Q: The target is a bacterial polymerase nucleotidyl transferase domain-containing protein, possibly just one domain of it: MISLDTINKLCLKIATAYDTEKIILFGSYAQGAATEDSDIDLLVVADIDMPPAKRYGAVRKLADGIPAAFDLIVRTRSEYERLKSVLNDIVYFADKYGKVIYDRSAQR

The starting minibinder is: MLVFYFKKMYKDFREQNPGAKLPTNKKSLVEFLEKNFSAVLFLARESIEKMSEEELNSELDEILEIIKENQ

Folding the sequences together gives this model.
């Protein structure tokens, strides 16, 4: 299993590379139910100045070299604000029940 | 994890959809979950993959009971 410290270091790399509002850990890692085979579920709320189709790949590249399966969901701030109210959207679950592990407002 | 995630989201579903038609049997439950709770199925996918058919049926029965008890 990958440590929270390693996950936090990845979050800082993402926030350094891109205009990142917050990163939310959700799924089994956030619920303390992770196993060796569990994906690390992260919602990255960031405004990335590239076509939408390329944003996942750009963020995923920063996780290269970490021996873990990451399930990265990348949304702009605008998309996040809209989707966090949509009941059957994964953003809703991540926002309401996830664990914020990076927050720009806490970095003053 | 299936029942766990369902319980969290079902409360919100009921609050936002108070007049929604609810499943009464396992066949309609599966259709209901696929239509309205696809995020729950995604979150629980690792747990579901580890379940035997009997374990999954038991979880679905438990979900159906939650729906009946919280009408």
């Amino acid at each position: 299993m990958i440590s929270l410290d390693t996950i936090n270091k990845l979050c800082l790399k993402i926030a350094t590379a891109y205009d990142t509002e917050k990163i939310i850990l959700f799924g089994s890692y956030a619920q303390g139910a992770a196993t060796e085979d569990s994906d690390i579920d992260l919602l990255v709320v960031a405004d990335i100045d590239m076509p939408p189709a390329k944003r996942y790949g750009a963020v995923r590249k920063l996780a290269d070299g970490i021996p873990a399966a990451f399930d990265l969901i990348v949304r702009t701030r605008s998309e996040y604000e809209r989707l966090k109210s949509v009941l059957n959207d994964i953003v809703y679950f991540a926002d309401k029940y996830g664990k914020v592990i990076y927050d720009r407002s806490a970095q003053r | 994890m299936l029942v766990f995630y369902f319980k969290k989201m079902y409360k919100d579903f009921r609050e936002q959809n108070p007049g929604a038609k609810l499943p009464t049997n396992k066949k309609s439950l599966v259709e209901f979950l696929e239509k309205n709770f696809s995020a729950v199925l995604f979150l629980a996918r690792e747990s579901i993959e580890k379940m035997s058919e009997e374990e999954l049926n038991s979880e679905l029965d438990e979900i159906l009971e939650i729906i009946k008890e919280n009408q």

How does it sit on the target?

A: Binder helix 1 lies against the target's Leu87, Tyr92, Phe93 and Tyr97. Helix 3 meets the target's Asn88 loop, hydrophobic Phe26 and Ile90, and acidic Asp39, Asp41 and Asp71. All structures and binding effects here are predictions, not experimental findings.

Q: What does histidine in place of the binder's Asn36 do?

A: Predicted binding is essentially unchanged, so the baseline stays. A glancing contact with target Asn88 becomes a backbone hydrogen bond, with no evident benefit.

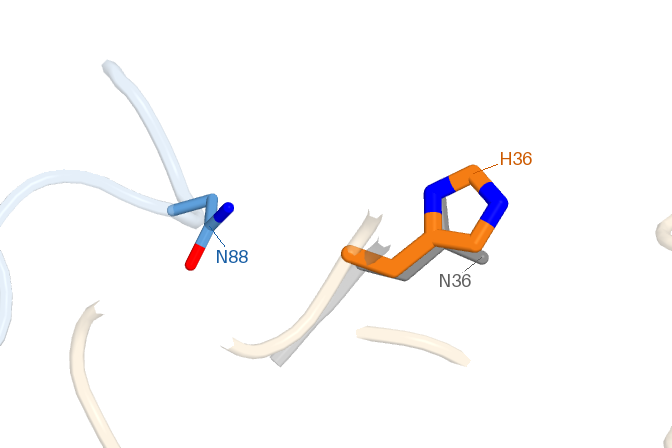
Histidine in place of Asn36 beside target Asn88, with the old side chain gray, the new one orange and the target blue. Dashes in these pictures mark polar contacts in a single prediction; some don't hold up in repeat predictions, and the text doesn't count them.

Q: And serine in place of Ala39?

A: The predicted effect is positive, and this candidate becomes the baseline. Like alanine, serine bonds through its backbone to target Asn88 and touches Ile90. Binder Gln16 gains a hydrogen bond to target Tyr92, but the local contacts don't explain the improvement.

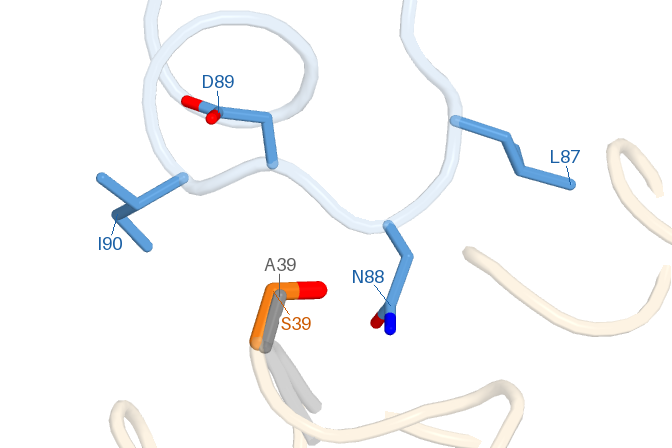
Serine in place of Ala39, with target Leu87 through Ile90.

Q: What about serine in place of Phe4 and arginine in place of Lys8?

A: Predicted binding is much weaker. Position 4 loses target Gln31, while arginine still touches target Tyr97 but gives up lysine's hydrogen bond there and its packing against Phe93. Either loss could matter.

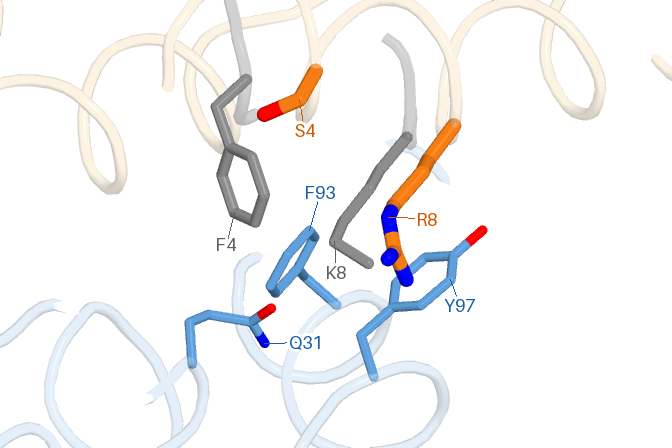
Serine in place of Phe4 and arginine in place of Lys8, with target Gln31, Phe93 and Tyr97.

Q: Suppose arginine in place of Lys8 comes with methionine in place of Gln16?

A: That candidate is inferior by the score. Arginine sheds the same contacts, and methionine rests against target Leu87 and Tyr92 without glutamine's hydrogen bond. A new bond from binder Ser39 to target Asn88 apparently cannot compensate.

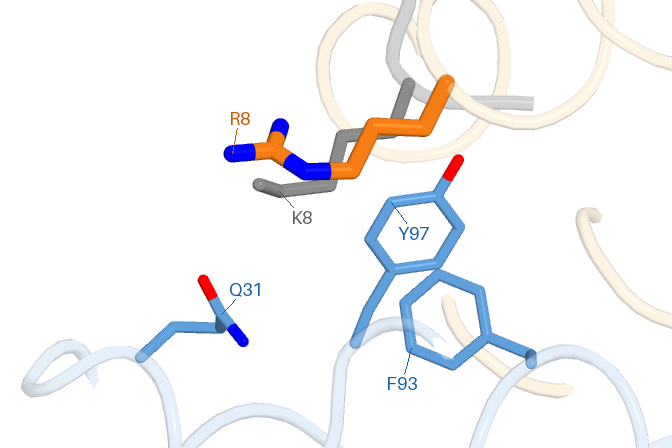
Arginine in place of Lys8, with target Gln31, Phe93 and Tyr97.

Q: How about glutamine in place of Phe37 and tryptophan in place of Leu43?

A: The predicted effect is strongly negative, and no reliable binding arrangement emerges. Leu43 nestles against target Phe26, Ile90 and Phe93, where tryptophan may be too bulky. Phe37 only grazes target Asn88, though its mutation may also contribute.

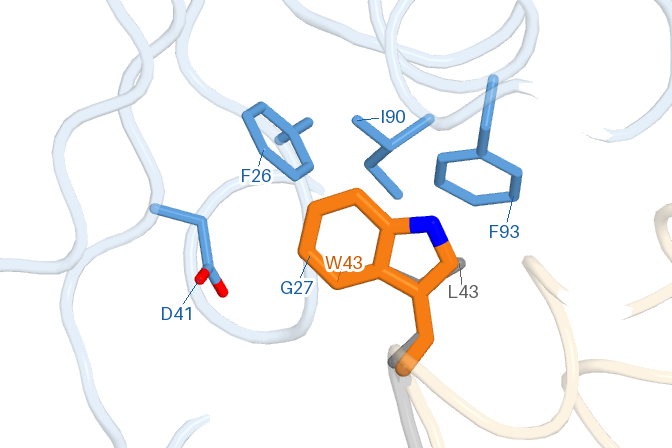
Tryptophan in place of Leu43, overlaid on the baseline's pose, with target Phe26, Ile90 and Phe93.

Q: What follows from leucine in place of Ser38 and isoleucine in place of Ser39?

A: This is expected to be a weaker binder. Isoleucine adds packing against target Asn88, but leucine loses serine's hydrogen bonds to it. Binder Tyr5, Lys35 and Leu43 also lose contacts, suggesting that the added bulk disturbs the fit.

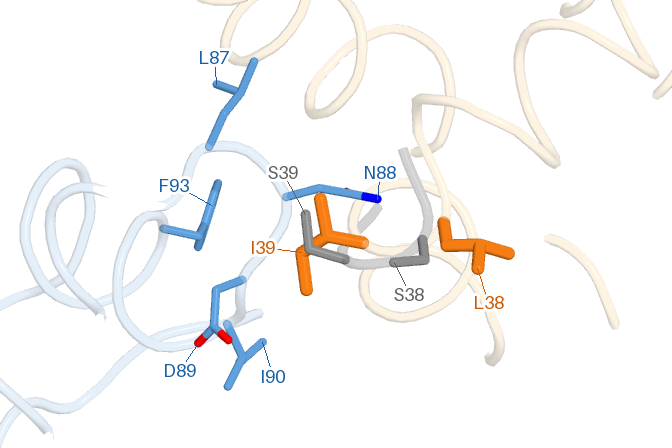
Leucine in place of Ser38 and isoleucine in place of Ser39, with target Asn88 and Ile90.

Q: And tyrosine in place of Met1?

A: Predicted binding is weaker. Both side chains touch target Ala33, so the contacts offer no explanation.

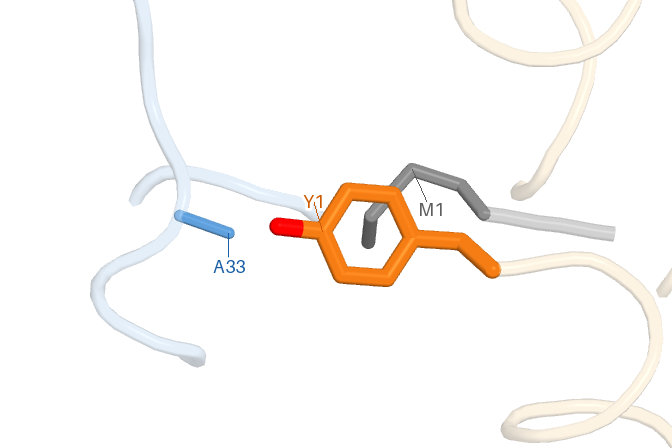
Tyrosine in place of Met1, with target Ala33.

Q: What about methionine in place of Asp12 and arginine in place of Phe42?

A: The pair is far inferior by the score, and the binder's placement becomes uncertain. Methionine cannot reproduce aspartate's salt bridge to target Lys96 or its hydrogen bonds to Tyr92 and Tyr97. Arginine puts a charge where phenylalanine meets target Ile90. Either could be responsible.

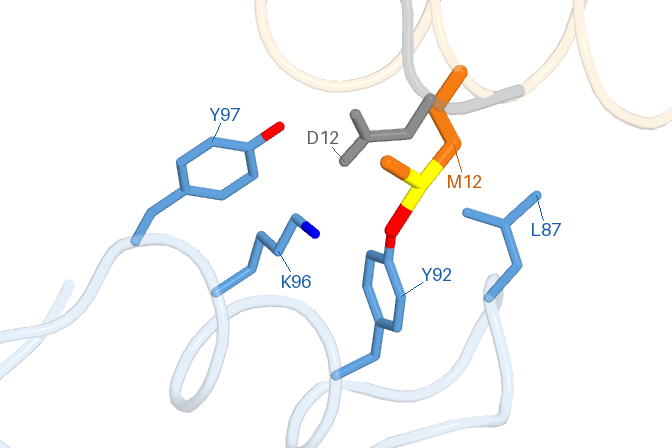
Methionine in place of Asp12, with target Tyr92, Lys96 and Tyr97.

Q: How does lysine in place of Leu43 fare?

A: It is expected to be a much weaker binder, and it cannot be placed reliably. Burying a charge against target Phe26, Ile90 and Phe93 is probably too costly.

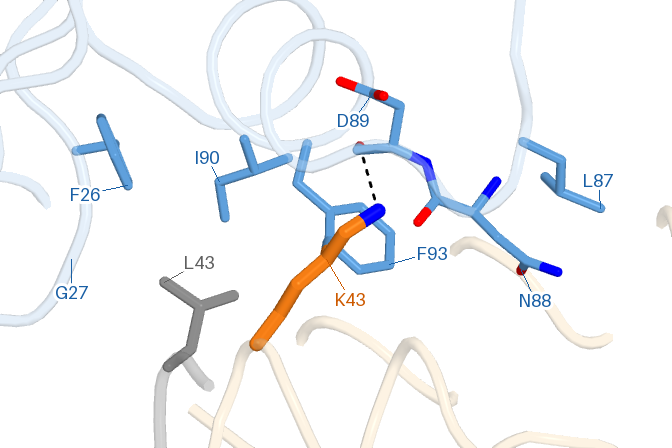
Lysine in place of Leu43, with target Phe26, Ile90 and Phe93.

Q: And isoleucine in place of Lys8 with tyrosine in place of Phe42?

A: Predicted binding is stronger, and both mutations enter the baseline. Tyrosine keeps the contact with target Ile90, reaches Ile73 and hydrogen-bonds to Asp71, as its hydroxyl allows. Isoleucine retains only packing against target Tyr97, while binder Ser38 gains a bond to the backbone of target Asn88. Tyrosine is a plausible contributor, but no candidate isolates it.

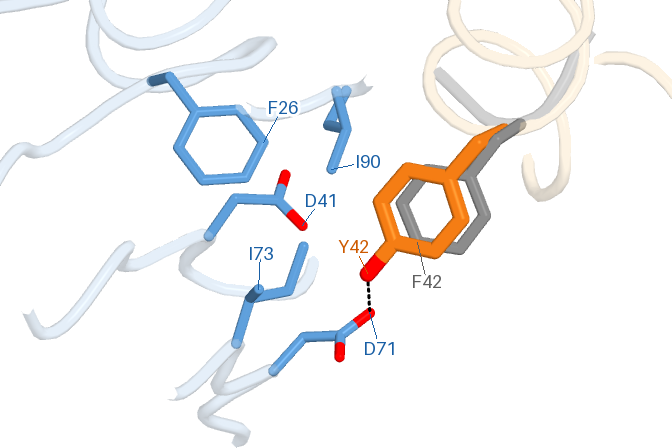
Tyrosine in place of Phe42, with target Asp71, Ile73 and Ile90.

Q: What happens with isoleucine in place of Gln16 and histidine in place of Ser39?

A: The predicted effect is sharply negative. Isoleucine loses the hydrogen bond to target Tyr92. Histidine bonds to the backbone of target Leu87, yet binder Met9 and Ser38 lose contacts with that loop, perhaps because the ring crowds it.

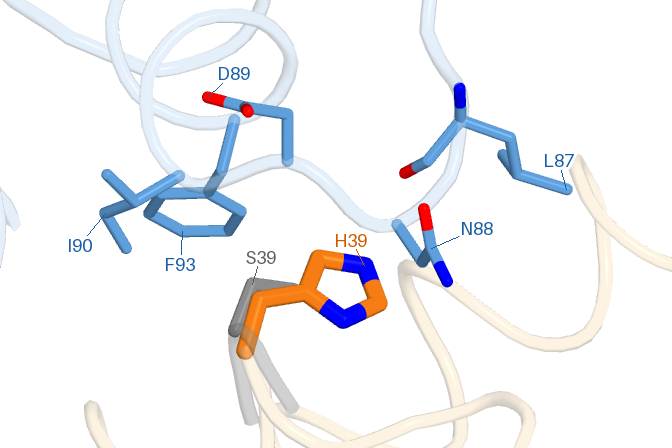
Histidine in place of Ser39, with target Leu87 through Ile90.

Q: How about asparagine in place of Ser39 and arginine in place of Glu46?

A: This candidate is superior by the score and becomes the baseline. Asparagine keeps serine's contact with target Ile90 and hydrogen-bonds to the backbone of Leu87, Asn88 and Asp89. Arginine turns a likely repulsion from target Asp39 into a salt bridge. Both may help, although binder Met1 loses target Ala33.

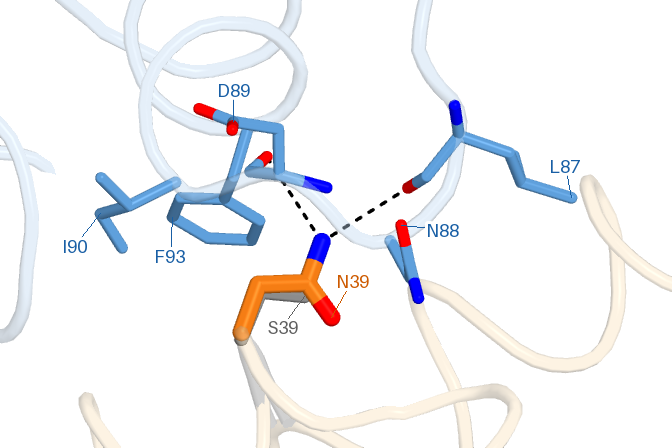
Asparagine in place of Ser39, with target Leu87 through Ile90.

Q: And isoleucine in place of Phe13 with threonine in place of Gln16?

A: Weaker binding is predicted. Both still touch target Leu87, but threonine seems too short to bond to Tyr92. Binder Arg45 also loses its salt bridge to target Asp39.

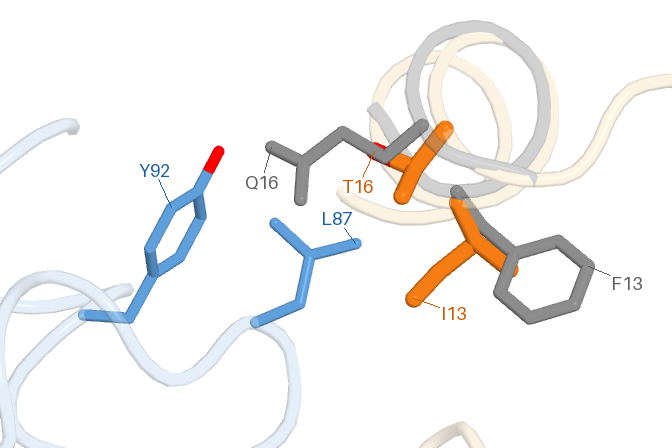
Isoleucine in place of Phe13 and threonine in place of Gln16, with target Leu87 and Tyr92.

Q: What about methionine in place of Ile8 and alanine in place of Asn39?

A: By the score, it is far inferior. Methionine adds contacts with target Gln31, Phe93 and Tyr97, but alanine cannot make asparagine's bonds to target Leu87 and Asp89. That loss may dominate.

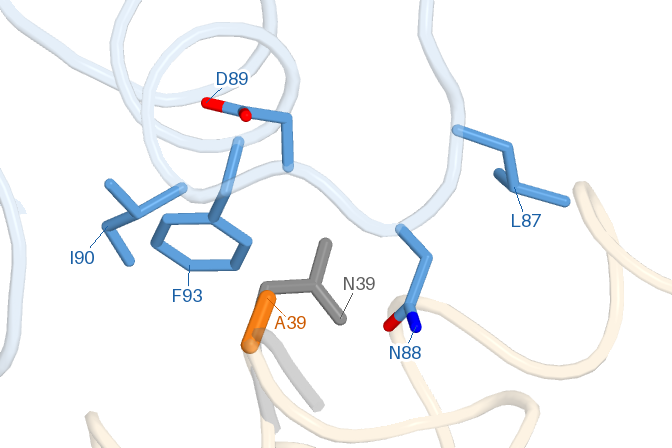
Alanine in place of Asn39, with target Leu87 through Ile90.

Q: What comes of alanine in place of Tyr5 and isoleucine in place of Arg46?

A: Predicted binding is far weaker. Alanine gives up tyrosine's packing against target Phe93 and its bond to the backbone of Ser28. Isoleucine touches target Asp39 but cannot pair with its charge. The two effects cannot be separated.

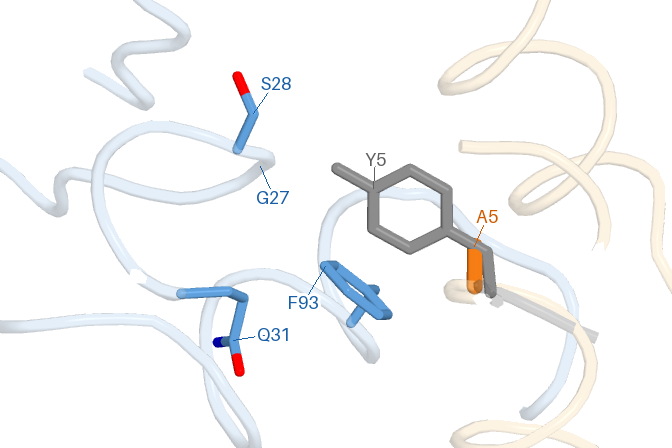
Alanine in place of Tyr5, with target Ser28 and Phe93.

Q: And valine in place of Phe4 with glycine in place of Tyr42?

A: The predicted effect is negative. Valine loses target Gln31, and glycine has no side chain to reach target Asp71, Ile73 or Ile90. Binder Arg45 also loses its salt bridges, which may add to the cost.

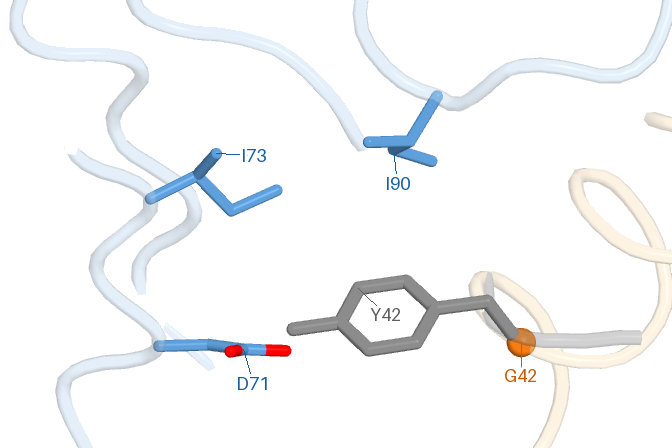
Glycine in place of Tyr42, with target Asp71, Ile73 and Ile90.

Q: How does valine in place of Ile8 do alongside histidine in place of Asn39?

A: It is expected to be a much weaker binder. Valine keeps target Tyr97 and adds Phe93. Histidine keeps the bond to target Leu87 but loses those to Asn88 and Asp89, and binder Met9, Lys35 and Ser38 lose loop contacts. Crowding is again plausible, though histidine never appears alone.

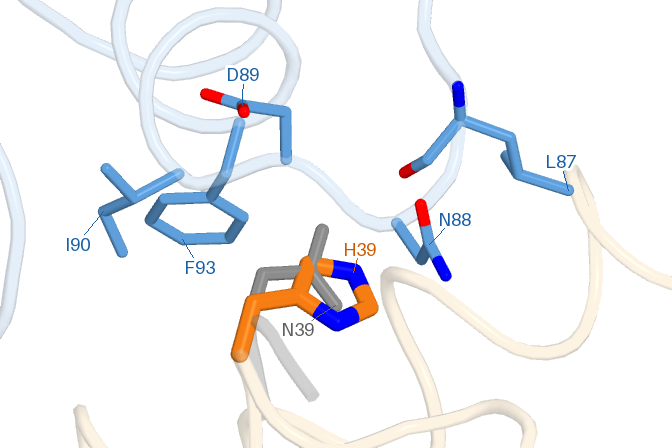
Histidine in place of Asn39, with target Leu87 through Ile90.

Q: Which candidate ranks best overall?

A: The one with isoleucine in place of Lys8, asparagine in place of Ala39, tyrosine in place of Phe42 and arginine in place of Glu46. Its predicted binding is far stronger than the starting design's, and its interface is modelled with confidence: MLVFYFKIMYKDFREQNPGAKLPTNKKSLVEFLEKNFSNVLYLARRSIEKMSEEELNSELDEILEIIKENQ

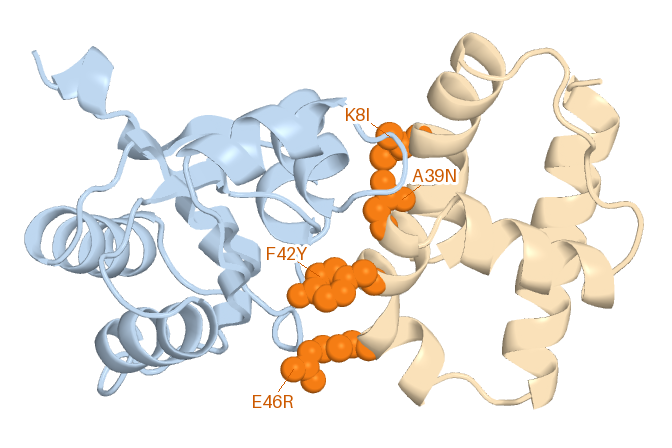
The final complex, with the target pale blue, the binder pale orange and side chains that differ from the start as orange spheres.

Q: What does this target want from a binder?

A: On binder helix 3, the predictions favor Leu43 against the hydrophobic patch, Asn39 and a small polar Ser38 bonding to the target's loop, Tyr42 combining packing with a hydrogen bond, and Arg45 and Arg46 facing the aspartates. On helix 1, they favor keeping aromatic Phe4, Tyr5 and Phe13, hydrophobic Ile8 and Met9, acidic Asp12 and the long polar Gln16, though much of this rests on paired mutations or contacts alone.

They disfavor lysine at binder position 43 and tyrosine at 1. With less certainty, they also disfavor tryptophan at 43, histidine at 39, arginine at 8, and stripping away aromatic contacts or salt bridges.